Biochemist: What is the target, and where does the antibody sit?

Structural biologist: It is thioredoxin from Bacillota, a small redox protein. The site spans the active-site region, a helix rich in basic residues and the loop that follows it. All structures and binding outcomes here are computed predictions, not assay measurements.

Biochemist: The target sequence is: MSDKITYLTDENFESVLSGAKAAVVDFYADWCGPCMSMVSLYDQLAEEYDGKVVFCKVNTDEQKRLAIKNKVMSIPCFMFYKDGSMAERHDGTMSEVDFKKKLDAIL

The starting Fv, numbered sequentially along each chain, is: VH: QVQLQESGPELVKPGASVKISCKASGYSLDESFISWVKQSNGKSLEWIGIILFEPDDTNYNQKFKGKATLTVDQASSTAYMQLNSLTSEDSAVYYCVRVDYSSRLFDYWGQGTTLTVSS VL: DIVLTQSPSSIYASLGERVTLTCKASQDILKMLNWFQQKPGKSPKTLIYRTSNSADGVPSRFSGGGSGQDYSLTISSLEFEDIGIYYCLQELGKTQTFGGGTRLEIK

Modelled complex:
């Protein structure tokens, strides 16, 4: 399930995102109930958009400086990147329909 | 020893503004939020808003947008809340609270600032 | 907005008694619930965060639980110093809401 997901740290965040035409980043923590409610959908979409969108995760407990630099105030937080630049940001959970709209917008 | 020290009690007239301070000592507020809470009638608690100490991003309770403005002075380890257009309904005790970024634990509470808006 | 209902509004109990306080949310809050204690004349103090995690220095007689819409704080054996008002707080998403509080007194 997670083999389509790239885990980001301070060391690879910029290189992974600048190297992708389209990417999405999920800022999460394992203790976060709303974050855990999104796991199945995120894994499903990572499979569905494989080769089109790079699906990434940042564990905010392990990478808190990275999360702070990105102004993550609440989790989950999803950041959508197009051509190495952030195109959209969404705080909170999201339906499959709304998630796909945002993914299609960065293709 | 870690402390959050709020500014002293305020007695103000309707229509005025007030700025309440919340100063940390013996502690860095890096990787912290400061949350602000209103207590009315000695019981009712309301969340006002939260500010990330650096880079000072904010989220507000919609009820308090336009009423409250949260700022920080990172050099002095001080957070501020300004309340505008005061009415008697703003009379309350106001707390600042340090919140750990990672765990979201509310670990240190200020002593409270009593605001009295006299008609 | 998510509404938290604390009941009862007051509890009168004997020393050594087991006391359970409840907090009911208007929707599933995915265990994103905290408990605070306010002793007479003092600032609030965190007891429990994220449903069941004890804050530092909190006596072991305090425990939290629940899921979905229904949460509780239990004091296994009431002590005199436990007099005060107990609040729950939800932190699902970007906003936070307090319950109305439960006052705990000794018979």

Is heavy-chain Phe33Leu/Thr58Arg/Tyr101Arg with light-chain Lys94Leu bad news for binding?

Structural biologist: Yes, predicted binding suffers badly. In the starting design, our incumbent, heavy-chain Phe33 rests on target Met73, which Thr58 grazes. Heavy-chain Tyr101 lies against target Lys64, Ala67 and Ile68 and hydrogen-bonds to the Val72 backbone, while light-chain Lys94 pairs with target Asp91. The variant cannot be placed reliably, and no single edit can be blamed.

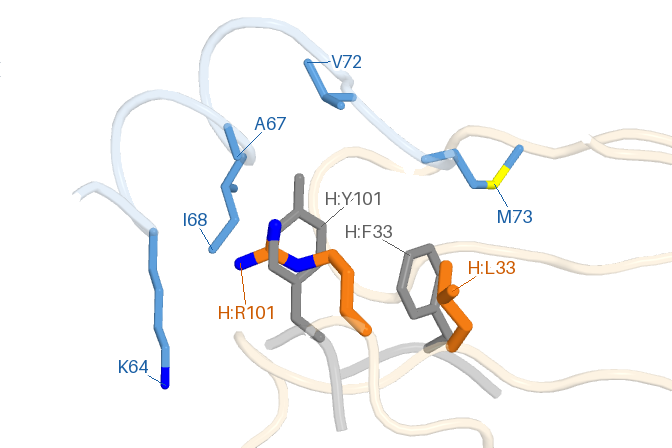
Heavy-chain Tyr101Arg/Phe33Leu, with old side chains gray, new ones orange, and target Lys64, Ala67, Ile68, Val72 and Met73 blue. Dashes in these pictures mark polar contacts in a single prediction; the description keeps to bonds found in a majority of the models.

Biochemist: Does light-chain Lys94Leu alone make a weaker binder?

Structural biologist: Yes, it is predicted to be weaker. Leucine still touches target Asp91 but cannot form the salt bridge. Heavy-chain Leu52 also leaves target Met73, and heavy-chain Asp57 loses its bridge to target Lys71, so the cost may be spread around.

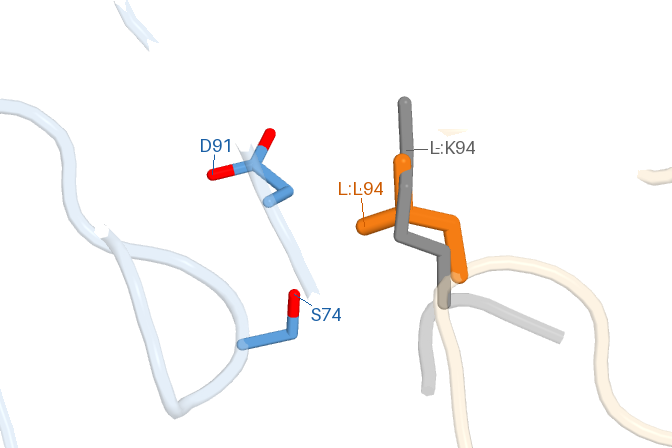
Light-chain Lys94Leu beside target Ser74 and Asp91.

Biochemist: Could heavy-chain Ser102Arg boost binding?

Structural biologist: No, it is expected to reduce binding sharply. The serine only brushes target Trp31, Thr60, Asp61 and Lys64. With arginine, no dependable pose emerges, perhaps because a long, charged side chain has no room there.

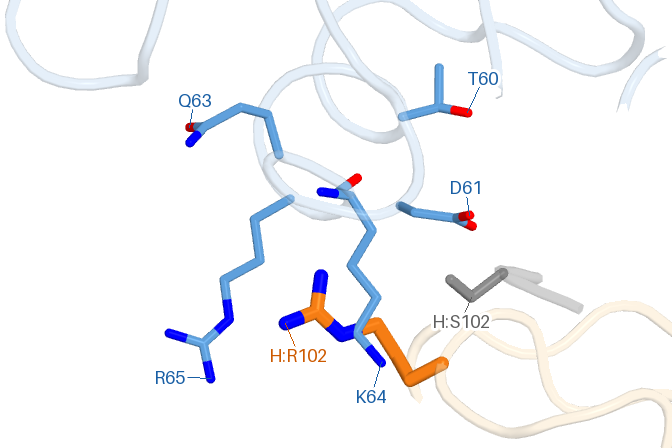
Heavy-chain Ser102Arg overlaid on the earlier pose, near target Thr60, Asp61, Lys64 and Arg65.

Biochemist: What does heavy-chain Pro55Met mean for target engagement?

Structural biologist: Stronger predicted engagement, making this the incumbent. Proline touches only target Lys71, whereas methionine also reaches Ile68, and heavy-chain Glu54 gains a salt bridge to target Arg65. Longer hydrophobic reach and a freer backbone may both help.

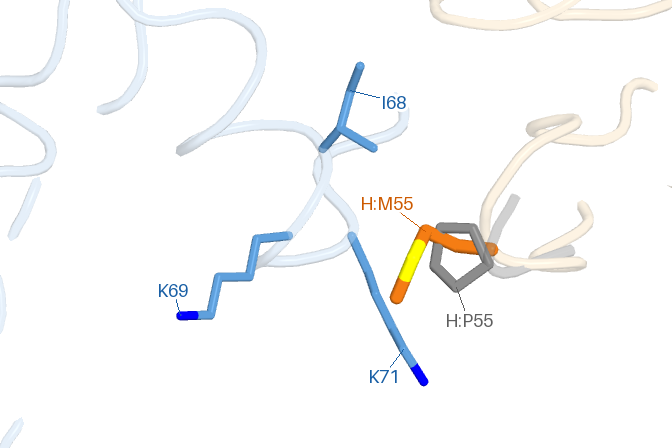
Heavy-chain Pro55Met beside target Ile68, Lys69 and Lys71.

Biochemist: Does heavy-chain Tyr101Lys spell trouble?

Structural biologist: Yes, modelled binding falls steeply, with no trustworthy pose. The edit removes the ring lying along target Lys64, Ala67 and Ile68, and a flexible cation is probably a poor substitute beside that basic helix.

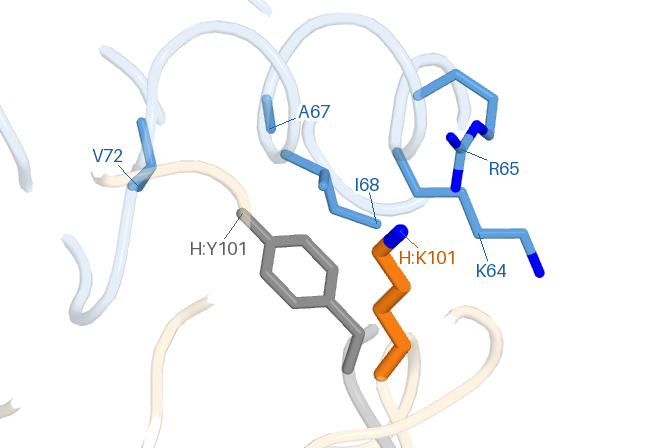
Heavy-chain Tyr101Lys overlaid on the earlier pose, near target Lys64, Ala67, Ile68 and Val72.

Biochemist: Is the binder weaker with heavy-chain Leu105Ile?

Structural biologist: No, it is predicted to be stronger and becomes the incumbent. Neither residue touches the target consistently, so the contacts do not explain the gain.

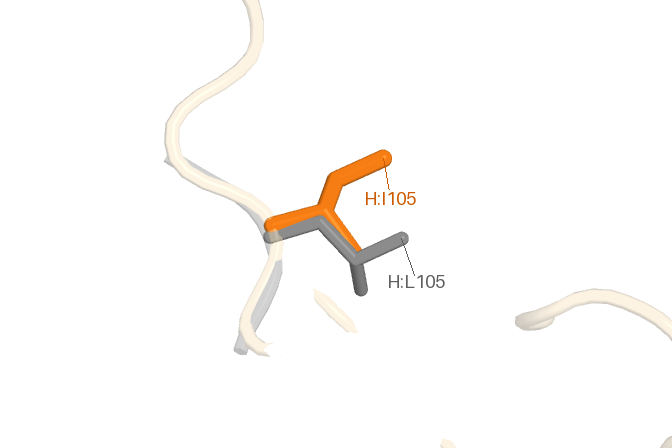
Heavy-chain Leu105Ile, with no target residue close enough to draw.

Biochemist: Could heavy-chain Tyr101Asn/Ser102Asn with light-chain Arg50Ile/Lys94Arg improve binding?

Structural biologist: No, computed binding is far worse, and the pose is uncertain. In the incumbent, heavy-chain Ser102 touches target Asp61 and makes a backbone hydrogen bond to Trp31, while light-chain Arg50 and Lys94 meet target Trp31 and Asp91, respectively. Losing the heavy-chain Tyr101 ring is a plausible cause, but it is not isolated.

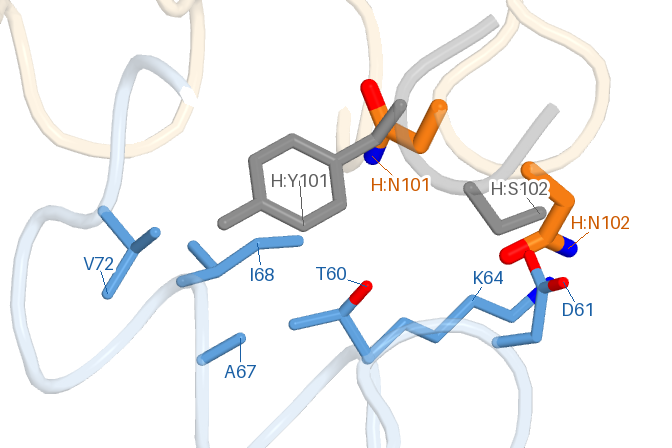
Heavy-chain Tyr101Asn/Ser102Asn overlaid on the earlier pose, near target Asp61, Lys64, Ala67 and Ile68.

Biochemist: What is the forecast for heavy-chain Asp57Val/Thr58Ala/Ser102Ala with light-chain Leu92Ala?

Structural biologist: Stronger engagement is expected, and all four edits join the incumbent. Heavy-chain Val57 keeps contact with target Lys71 and Met73 without aspartate's salt bridge, and heavy-chain Ala58 still grazes that methionine. Heavy-chain Ala102 trades target Trp31 and Asp61 for Lys64. Light-chain Ala92 largely withdraws from target Pro34, and light-chain Lys94 loses target Asp91. Nonpolar packing may outweigh the lost polar contacts, though the credit belongs to the set.

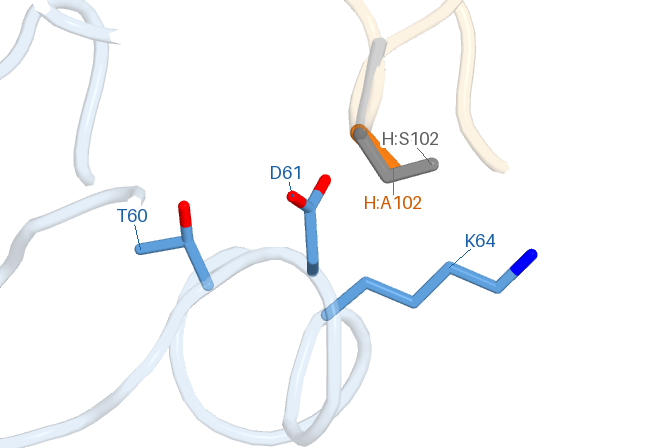
Heavy-chain Ser102Ala beside target Thr60, Asp61 and Lys64.

Biochemist: Is light-chain Leu30Met bad news?

Structural biologist: No, the prediction is about neutral, so the incumbent stays. Methionine keeps leucine's contacts with target Gly33 and Pro34 and adds Ser37, which apparently offers little.

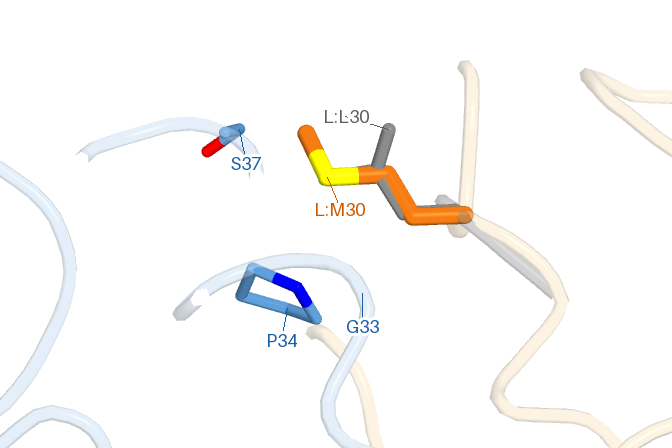
Light-chain Leu30Met beside target Gly33, Pro34 and Ser37.

Biochemist: Does heavy-chain Glu31Asp/Phe33Leu/Met55Ile with light-chain Leu30Phe weaken the binder?

Structural biologist: Yes, modelled binding is weaker. Heavy-chain Asp31 keeps the salt bridges to target Lys64 and Arg65 but loses glutamate's packing against Arg65 and Ile68. The other edited positions keep their partners. Elsewhere, heavy-chain Ala102 leaves target Lys64 and heavy-chain Leu52 gains target Ile68. Shorter heavy-chain side chains may fit less snugly.

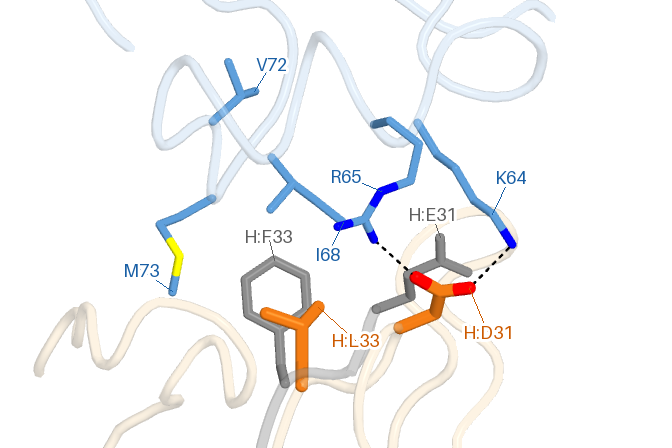
Heavy-chain Glu31Asp/Phe33Leu beside target Lys64, Arg65, Ile68 and Met73.

Biochemist: Might heavy-chain Phe33Leu with light-chain Met32Glu/Ala92Val/Lys94Leu strengthen binding?

Structural biologist: No, a large drop is predicted. Heavy-chain Leu33 scarcely reaches target Met73, and heavy-chain Glu31 stops packing against target Arg65. Light-chain Glu32 exchanges target Trp31 for a hydrogen bond to the Gly33 backbone. Light-chain Val92 has no lasting contact, and light-chain Leu94 only skims target Met73 and Ser74. Poorer cover of the target's tryptophan and methionine may be responsible.

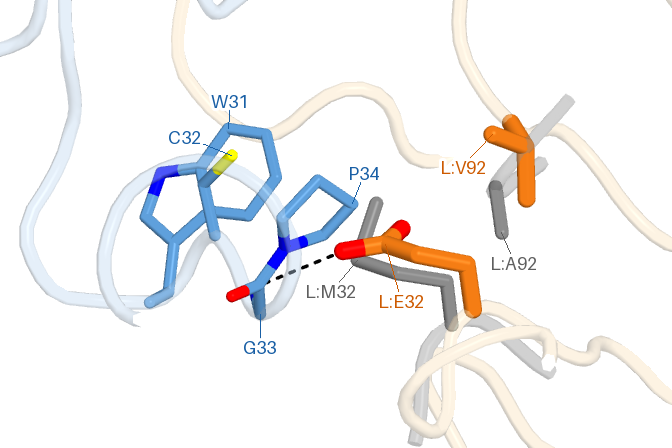
Light-chain Met32Glu/Ala92Val beside target Trp31, Cys32, Gly33 and Pro34.

Biochemist: How should heavy-chain Tyr101Phe affect engagement?

Structural biologist: Little change is predicted, and the incumbent keeps tyrosine. Phenylalanine loses the hydrogen bonds to the backbone of target Ala67 and Val72, yet nestles against both, along with Lys64 and Ile68. This suggests that the ring matters more than its hydroxyl.

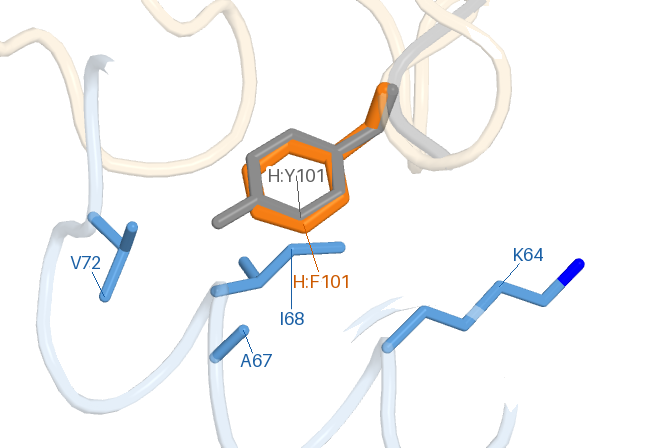
Heavy-chain Tyr101Phe beside target Lys64, Ala67, Ile68 and Val72.

Biochemist: Does light-chain Met32Glu hurt on its own?

Structural biologist: Yes, computed binding suffers. Glutamate keeps target Pro34 and bonds to the Gly33 backbone, but gives up methionine's contact with Trp31. One hydrogen bond probably cannot repay lost packing and a charge placed against a nonpolar surface.

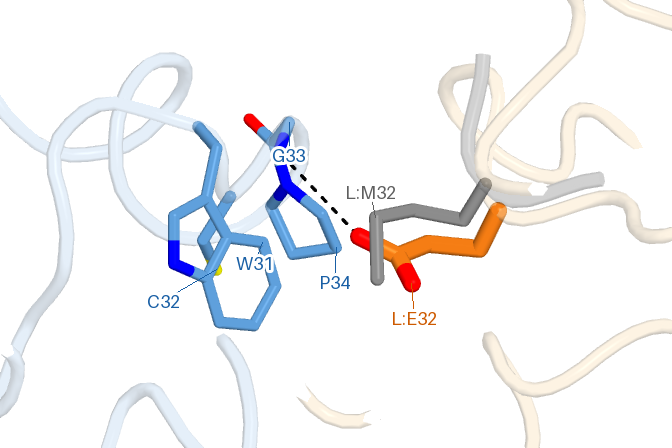
Light-chain Met32Glu beside target Trp31, Cys32, Gly33 and Pro34.

Biochemist: Do we get a weaker binder from heavy-chain Glu54Leu/Val57Asp/Ala102Gly with light-chain Leu30Ser?

Structural biologist: Yes, weaker by prediction. Heavy-chain positions 54, 57 and 102 lose the bridge to target Arg65 and the contacts with target Met73 and Lys64, respectively. Light-chain Ser30 loses target Gly33, and heavy-chain Arg104 no longer bonds to the target Met73 backbone. Gains evidently fall short, among them a backbone hydrogen bond from heavy-chain Gly102 to target Trp31 and a bridge from heavy-chain Asp30 to target Arg65.

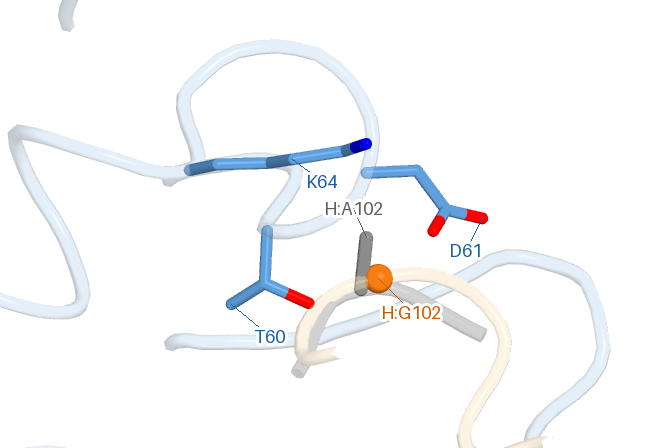
Heavy-chain Ala102Gly beside target Thr60, Asp61 and Lys64.

Biochemist: Could heavy-chain Phe33Leu/Val57Phe/Asn59Leu/Ser103Val boost binding?

Structural biologist: No, it is expected to reduce binding greatly. The first three positions all still touch target Met73, while heavy-chain Val103 loses faint contacts with target Trp31 and Asp61. Heavy-chain Glu31 loses its packing against target Arg65, and heavy-chain Leu52 picks up target Lys71. These modest shifts do not explain so large a drop.

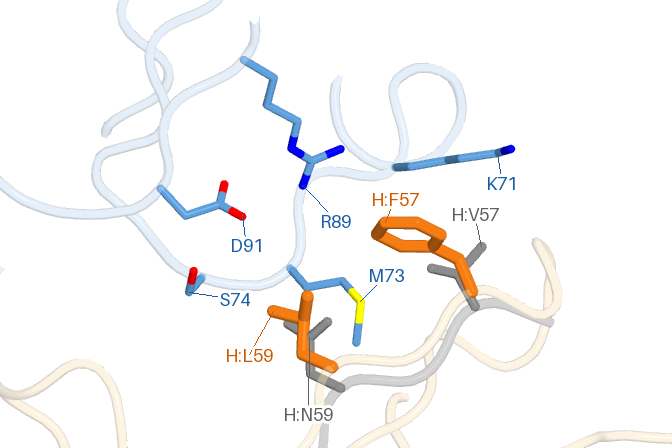
Heavy-chain Val57Phe/Asn59Leu beside target Lys71, Met73 and Ser74.

Biochemist: What follows from heavy-chain Phe33Leu/Tyr101Trp/Ser103Arg with light-chain Leu30Trp?

Structural biologist: Much weaker predicted engagement. Heavy-chain Trp101 spreads onto target Thr60 and Val72 but loses the Ala67 hydrogen bond, and light-chain Trp30 adds target Ser37. Heavy-chain Leu33 stays on target Met73, and heavy-chain Arg103 just brushes target Trp31. The extra bulk may strain the fit, but the contacts reveal no clear cause.

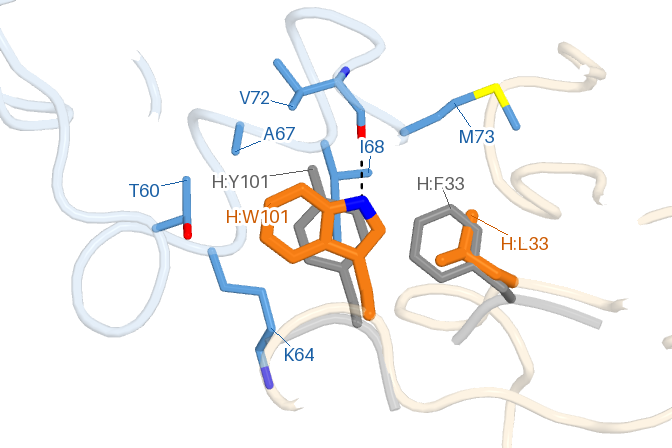
Heavy-chain Tyr101Trp/Phe33Leu beside target Thr60, Lys64, Ala67, Ile68, Val72 and Met73.

Biochemist: Is light-chain Lys94Arg bad for binding?

Structural biologist: No, modelled binding is about level, and the incumbent stands. The lysine has no stable partner in this design, and arginine only grazes target Asp91, so there seems little to gain or lose.

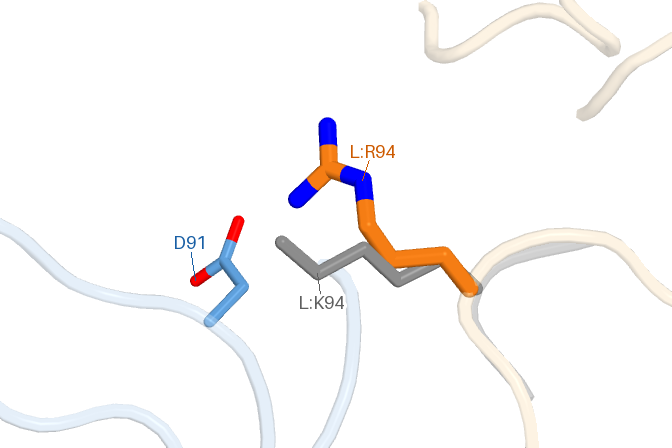
Light-chain Lys94Arg beside target Asp91.

Biochemist: Which design is best overall?

Structural biologist: The one with heavy-chain Pro55Met/Asp57Val/Thr58Ala/Ser102Ala/Leu105Ile and light-chain Leu92Ala. It is predicted to bind far better than the start, with a confidently modelled interface.

Its sequence is: VH: QVQLQESGPELVKPGASVKISCKASGYSLDESFISWVKQSNGKSLEWIGIILFEMDVANYNQKFKGKATLTVDQASSTAYMQLNSLTSEDSAVYYCVRVDYASRIFDYWGQGTTLTVSS VL: DIVLTQSPSSIYASLGERVTLTCKASQDILKMLNWFQQKPGKSPKTLIYRTSNSADGVPSRFSGGGSGQDYSLTISSLEFEDIGIYYCLQEAGKTQTFGGGTRLEIK

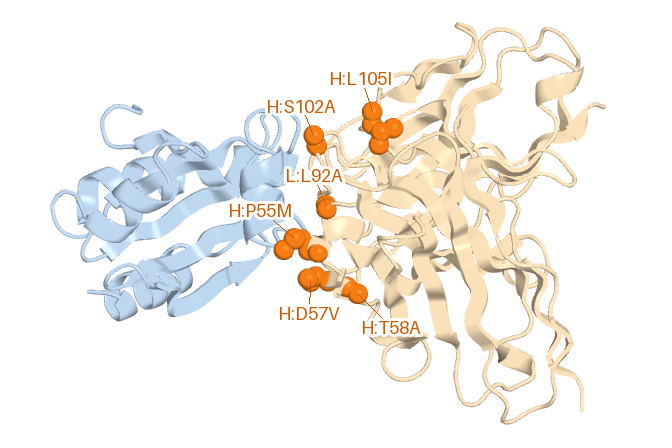
The final complex, with the target pale blue, the binder pale orange and side chains that differ from the start as orange spheres.

Biochemist: So what does this target want from a binder?

Structural biologist: Along the target helix, the predictions favor tyrosine or phenylalanine at heavy-chain 101, a small residue at 102, and methionine at 55 reaching target Ile68. Heavy-chain Glu31 and Glu54 complement that helix's positive charges. Heavy-chain Phe33, Leu52, Val57 and Asn59 surround target Met73, whose backbone bonds to heavy-chain Arg104. That arginine joins light-chain Met32 and Arg50 against target Trp31, while leucine or methionine at light-chain 30 covers target Pro34. Isoleucine is favored at heavy-chain 105 despite making no steady contact.

The predictions disfavor lysine at heavy-chain 101, arginine at heavy-chain 102 and glutamate at light-chain 32. Leucine at light-chain 94 costs predicted binding in the starting design, although the best design does without that position's salt bridge. Every variant containing heavy-chain Phe33Leu fares worse, but that edit never appears alone. Overall, well-fitted nonpolar packing seems to count for more than added bulk or an extra hydrogen bond.